# A minibinder against the small subunit of phosphomevalonate dehydratase

Target, phosphomevalonate dehydratase small subunit: MIECRNISKGKAEGELIVSDEAISFLGGVDPETGVVIDPNHELKGQSIKDKILFIPGGKGSTVGSYVIFQMMKNNTAPKAIICLKAEPIIATGAIMSDIPMVDSPSSVEELVNGQMVEVDSDNGKIEIL

Starting minibinder, 93 residues: GSEEEELNEKILEALRQVEKVLLAVIEELRDKGLDPENEIDRVDEIDEIAEGKSASYVKSYIEDLIEEFEAIGDEKVKRYAEVLKFLLEEVFQ

The site centres on the target's helical residues T62, S65, Y66, F69, P88, I89, A91, T92, I95 and M96, with I7 from a strand and the charged R5, K73, K85 and D98 nearby. The binder meets it with helices 1 and 4. Below, residues belong to the binder unless assigned to the target.

All structures, and the effect of every mutation, are computed predictions rather than measurements. Each candidate is made from, and compared with, the best design so far, called the template.

1. K20I replaces a helix 1 lysine that lies against target V63 and Y66. The predicted effect on target engagement is a large improvement, and the candidate becomes the template. I20 keeps both contacts and also reaches target M96. These neighbours are largely nonpolar, so isoleucine probably covers them without the cost of drawing a charge away from water.

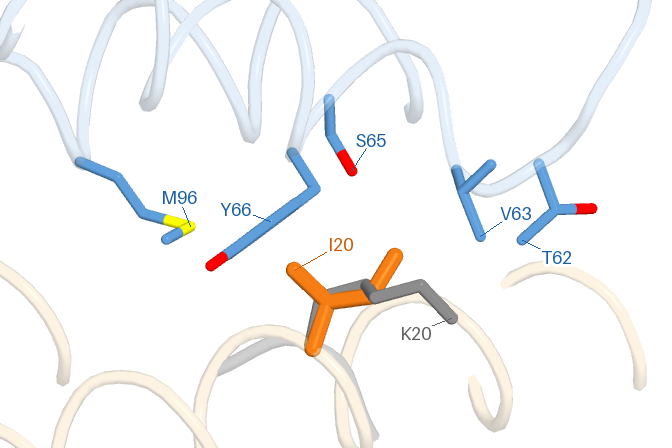
K20I beside target V63, Y66 and M96, with the old side chain gray, the new one orange and target residues blue. Each close-up shows one of several predicted models, with close polar atoms joined by dashes; the text counts only contacts that most of the models share.

2. E27F/R79K/E90M alters three charged residues. E27 in helix 1 pairs with target K73. In helix 4, R79 rests on target I95 and pairs with target D98, while E90 pairs with target R5 and K85. The binder bearing these mutations is predicted to engage far less tightly, and the template stays. K79 preserves its salt bridge, but F27 finds no steady partner and M90 lies on target P88 instead. Losing the charge pairs of both glutamates is a plausible cause, though no mutation is tested alone.

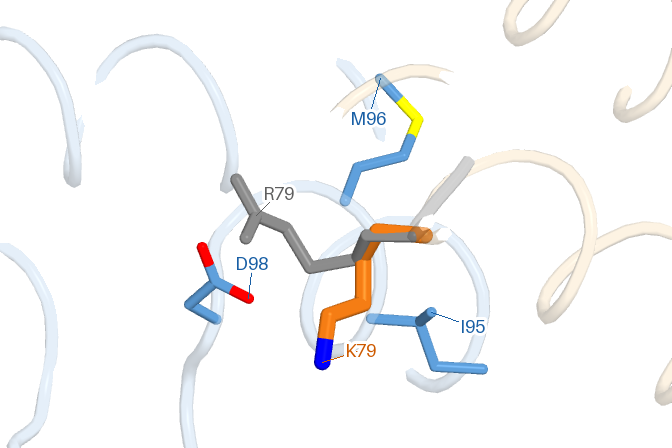
R79K with target I95, M96 and D98.

3. E13H/R79N changes E13, which lies on target P88 and I89 from helix 1, and R79, the partner of target I95 and D98. With both present, the binder's hold is expected to stay about the same, so the template is kept. H13 touches target T62, N79 hydrogen-bonds to target D98 and the backbone of target I95, and F86 loses contact with target I95. Neutral hydrogen bonds may be able to stand in for the salt bridge at 79.

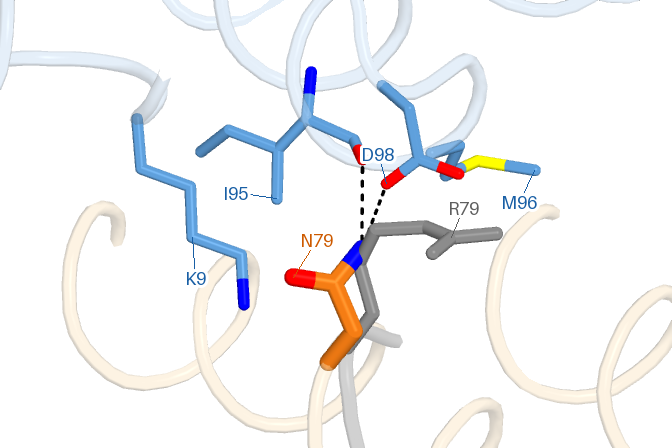
R79N with target K9, I95, M96 and D98.

4. Y80R replaces a helix 4 tyrosine that sits against target F69 and M96. The result is likely a much poorer binder and is set aside. R80 hydrogen-bonds to the backbone of target M96 but gives up the packing on both side chains. Phenylalanine and methionine pack well with aromatic rings, and a charged group seems a poor substitute here.

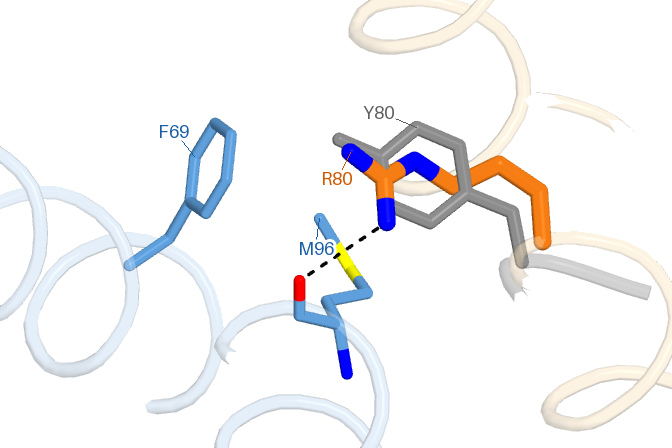
Y80R with target F69 and M96.

5. R79S/E82D/L87V shortens three helix 4 side chains: R79 at target I95 and D98, E82 just grazing target I95, and L87 on target P88. Predicted engagement falls sharply, and the template stands. The candidate cannot be placed on the target with confidence, so there are no new contacts to interpret. Shorter side chains may fail to span the interface, and all three replacements favor a helix less than the originals.

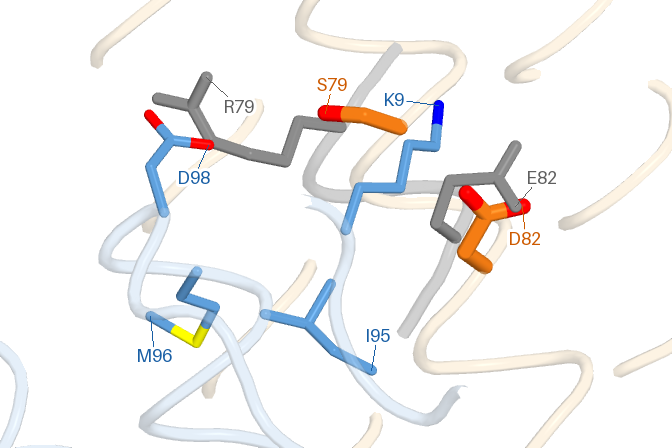
R79S and E82D with target K9, I95, M96 and D98.

6. E13N/I20N places two asparagines in helix 1, where E13 touches target P88 and I89 and I20 touches target V63, Y66 and M96. This binder is predicted to engage less tightly than the template and is dropped. N13 lies on target T62, while N20 trades its nonpolar contacts for hydrogen bonds to target S65 and the backbone of target T62. Since a similar change of contacts at 13 is tolerated in candidate 3, position 20 is the likelier cause.

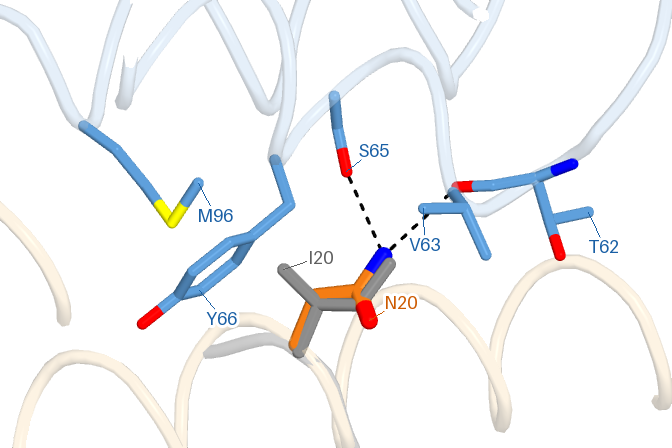
I20N with target T62, V63, S65, Y66 and M96.

7. V83L enlarges a helix 4 residue that rests on target T92 and I95. With leucine there, the hold is expected to loosen greatly, and the mutation is not kept. L83 contacts target P88, A91 and T92, and the whole binder shifts. Q17 in helix 1 loses its packing on target T92 and its hydrogen bonds to target S65 and the backbone of target T62. Position 83 appears to have little spare room, so extra bulk disturbs even the other helix.

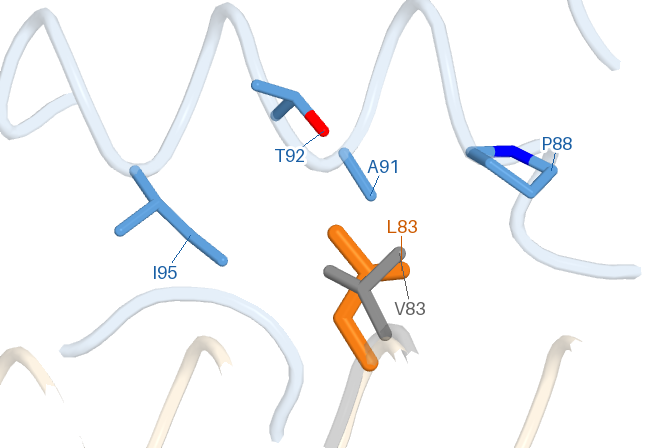
V83L with target P88, A91, T92 and I95, the old binder superposed on the new pose.

8. Y80V/E90Q removes the ring on target F69 and M96 and the charge paired with target R5 and K85. The outcome is likely a poorer binder, leaving the template in place. V80 lies on target T92 and I95, and Q90 touches target K85 without a salt bridge. The binder moves: I20, V21 and E28 gain contacts with target I89, P88 and M96 respectively, but Q17 loses its hydrogen bonds. The new packing apparently does not repay the losses, which either mutation could cause.

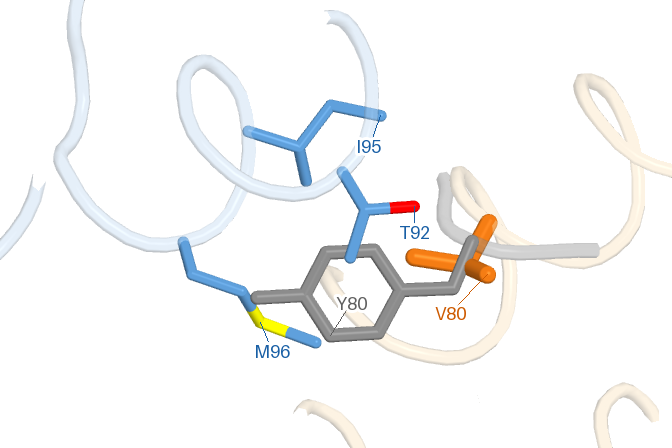
Y80V with target T92, I95 and M96, the old binder superposed on the new pose.

9. A24V/E82Q changes a helix 1 alanine that touches target F69 and the glutamate at the fringe of target I95. Predicted engagement improves, and both mutations enter the template. V24 reaches target Y66 and M96 as well as F69, whereas Q82 remains marginal. Valine probably fills nonpolar space that alanine leaves open, although a contribution from removing the charge at 82 cannot be excluded.

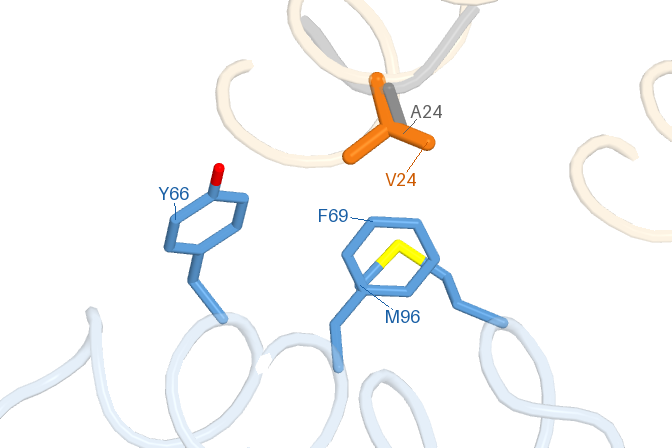
A24V with target Y66, F69 and M96.

10. Q82T replaces the glutamine that only brushes target I95. The binder bearing it is predicted to engage less tightly, so Q82 is retained. T82 actually makes fuller contact with target I95, so the contacts do not explain the result. Threonine branches next to the backbone and may suit helix 4 less well.

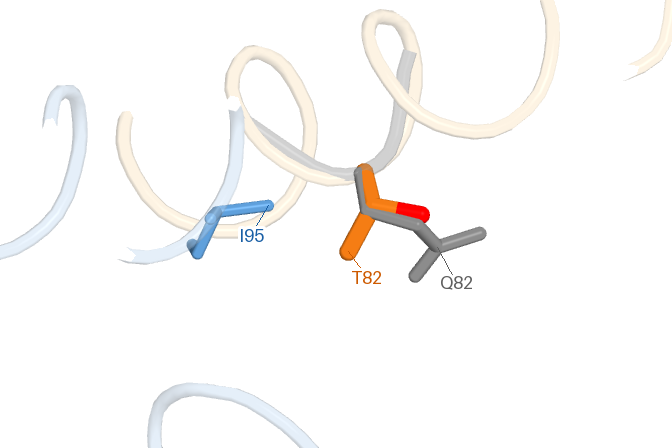
Q82T with target I95.

11. K10E/V83A/E89R reverses two charges that have no steady target partner, in helices 1 and 4, and trims the valine on target T92 and I95. With all three present, the hold is expected to tighten, and this becomes the template. A83 keeps both contacts, V21 gains target M96, and Y80 packs against target F69. Meanwhile I20 leaves target M96, R79 loses its salt bridge, and Q17 loses a hydrogen bond to target T92. E10 has no partner, and R89 lies near the like charge of target R5. Alanine may let the helices settle differently, but these mixed changes do not single out a cause.

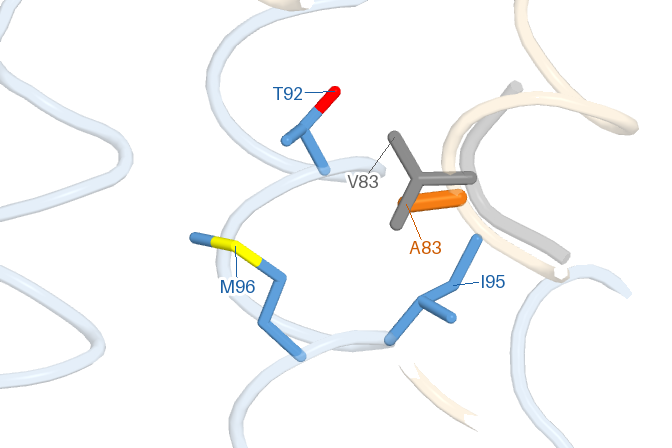
V83A with target T92, I95 and M96.

12. G33D/F86K/R89K changes a loop glycine with no steady target contact, the helix 4 phenylalanine set among target I7, A86, A91 and I95, and the arginine near target R5. This is likely a poorer binder and is not adopted. D33 and K89 have no steady partners. K86 touches target I7 and I95 and hydrogen-bonds to the backbone of target N6, but misses both alanines. Q17 regains its hydrogen bond to target T92 while losing packing on target I89 and T92. A flexible, charged chain probably fills this nonpolar pocket less well than a ring.

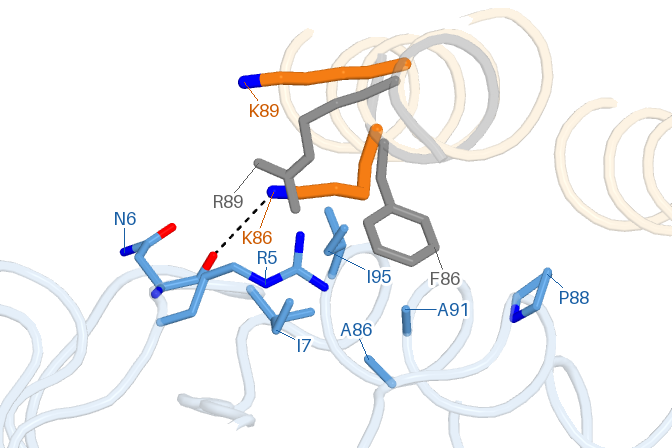
F86K and R89K with target R5, N6, I7, A86, P88, A91 and I95.

13. V21F/V24L/L87D alters three nonpolar contacts: V21 on target M96, V24 on target Y66, F69 and M96, and L87 on target P88. Predicted engagement is greatly reduced, and the template remains. No reliable binding arrangement emerges. The two larger side chains may crowd helix 1 off the surface, or aspartate may be costly to bury against proline, and these possibilities cannot be separated.

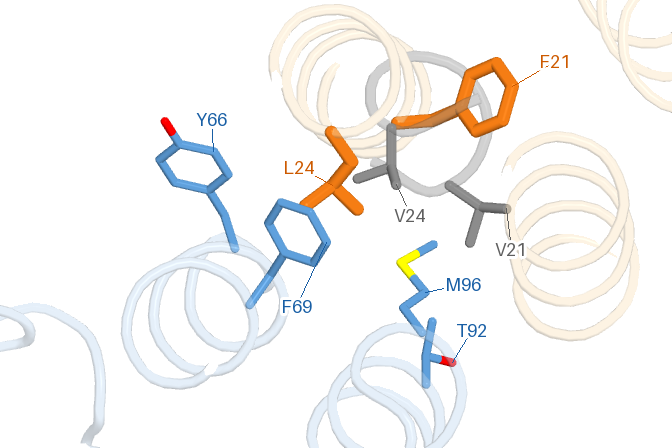
V21F and V24L with target Y66, F69, T92 and M96.

14. I20K/Q82E restores two starting residues, replacing the isoleucine now on target Y66 and the glutamine at the edge of target I95. This binder is predicted to engage less tightly and is discarded. K20 touches target V63 instead of Y66, E82 stays marginal, and R79 recovers its salt bridge with target D98. Read alongside candidates 1 and 6, this suggests that a nonpolar residue at 20 matters more than that charge pair.

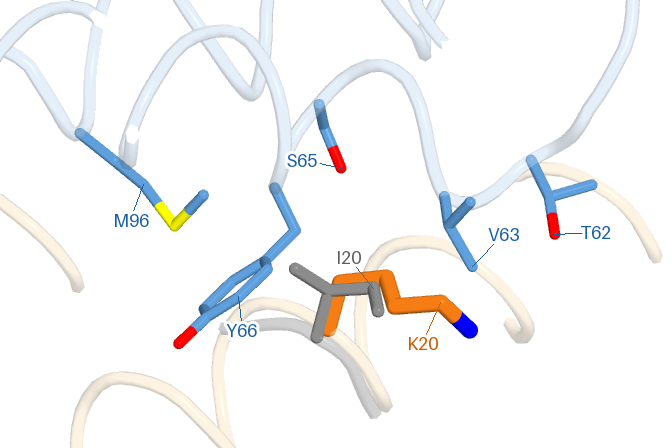
I20K with target T62, V63, S65, Y66 and M96.

15. E67K reverses a charge in helix 3, at a position with no steady target contact. The hold is expected to remain much as it is, and the template is unchanged. K67 finds no partner either, so this position is probably too remote for its charge to matter.

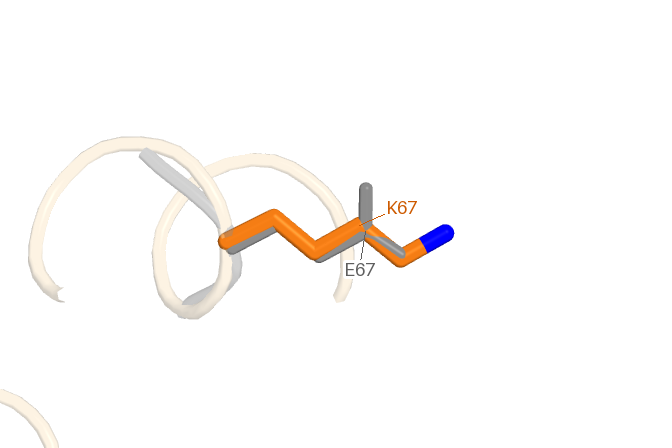
E67K, with no target residue near enough to be drawn.

16. L34R/I72L/A83V changes a loop residue and a helix 3 residue, neither in steady contact with the target, and the alanine on target T92 and I95. The candidate is likely on par with the template, which is kept. R34 and L72 gain no partners, and V83 touches the same pair as alanine. E13 gains a hydrogen bond to target T62 and contact with target I89, and Q17 hydrogen-bonds to target T92. Both small residues seem to fit at 83, which cautions against crediting alanine alone for candidate 11.

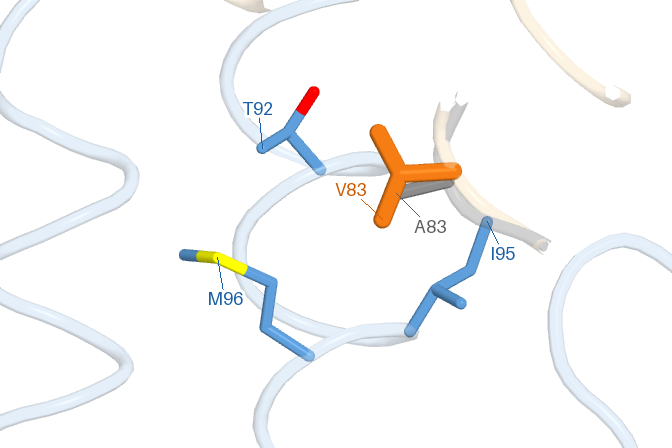
A83V with target T92, I95 and M96.

17. A83I/F86I puts isoleucine in place of both the alanine on target T92 and I95 and the ring among target I7, A86, A91 and I95. Predicted engagement drops steeply, and neither mutation is kept. I83 retains its partners, but I86 only skims the pocket. I20 moves from target Y66 to M96, and V21 loses target M96. R79 leaves target I95 and pairs with target D98, close to the like charge of target K9. Too much bulk at 83 and too little reach at 86 would fit candidates 7 and 12, though either may dominate.

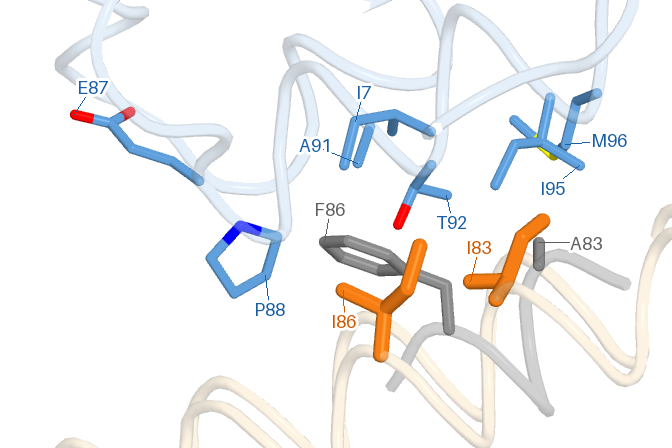
A83I and F86I with target I7, P88, A91, T92, I95 and M96.

The best design is candidate 11, which carries K10E/K20I/A24V/E82Q/V83A/E89R. It has a confidently modelled interface and is predicted to bind far better than the starting design.

Its sequence is: GSEEEELNEEILEALRQVEIVLLVVIEELRDKGLDPENEIDRVDEIDEIAEGKSASYVKSYIEDLIEEFEAIGDEKVKRYAQALKFLLREVFQ

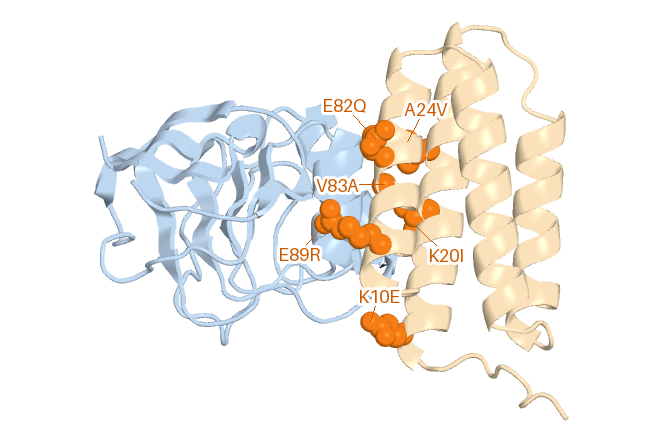
The final complex, with the target pale blue, the binder pale orange and side chains that differ from the start as orange spheres.

The predictions favor a nonpolar core fitted closely to this target. On helix 1, that means isoleucine at 20 against target Y66, and valines at 21 and 24 over the patch formed by target Y66, F69 and M96. On helix 4, it means tyrosine at 80 against target F69 and M96, alanine or valine at 83 on target T92 and I95, phenylalanine at 86 in the pocket by target I7 and A91, and leucine at 87 on target P88.

Around this core, the favored designs keep Q17 hydrogen-bonded to target S65 and the backbone of target T62, with glutamates at 27 and 90 facing target K73 and R5. These roles, like those of 21 and 87, are not tested in isolation. Position 79 appears to accept either a salt bridge or hydrogen bonds near target D98, and the charge at 67 makes little difference.

The predictions disfavor charged or small polar residues at 20, loss of the rings at 80 and 86, anything larger than valine at 83, and threonine at 82. In these models, a new hydrogen bond is a poor exchange for nonpolar packing in the core.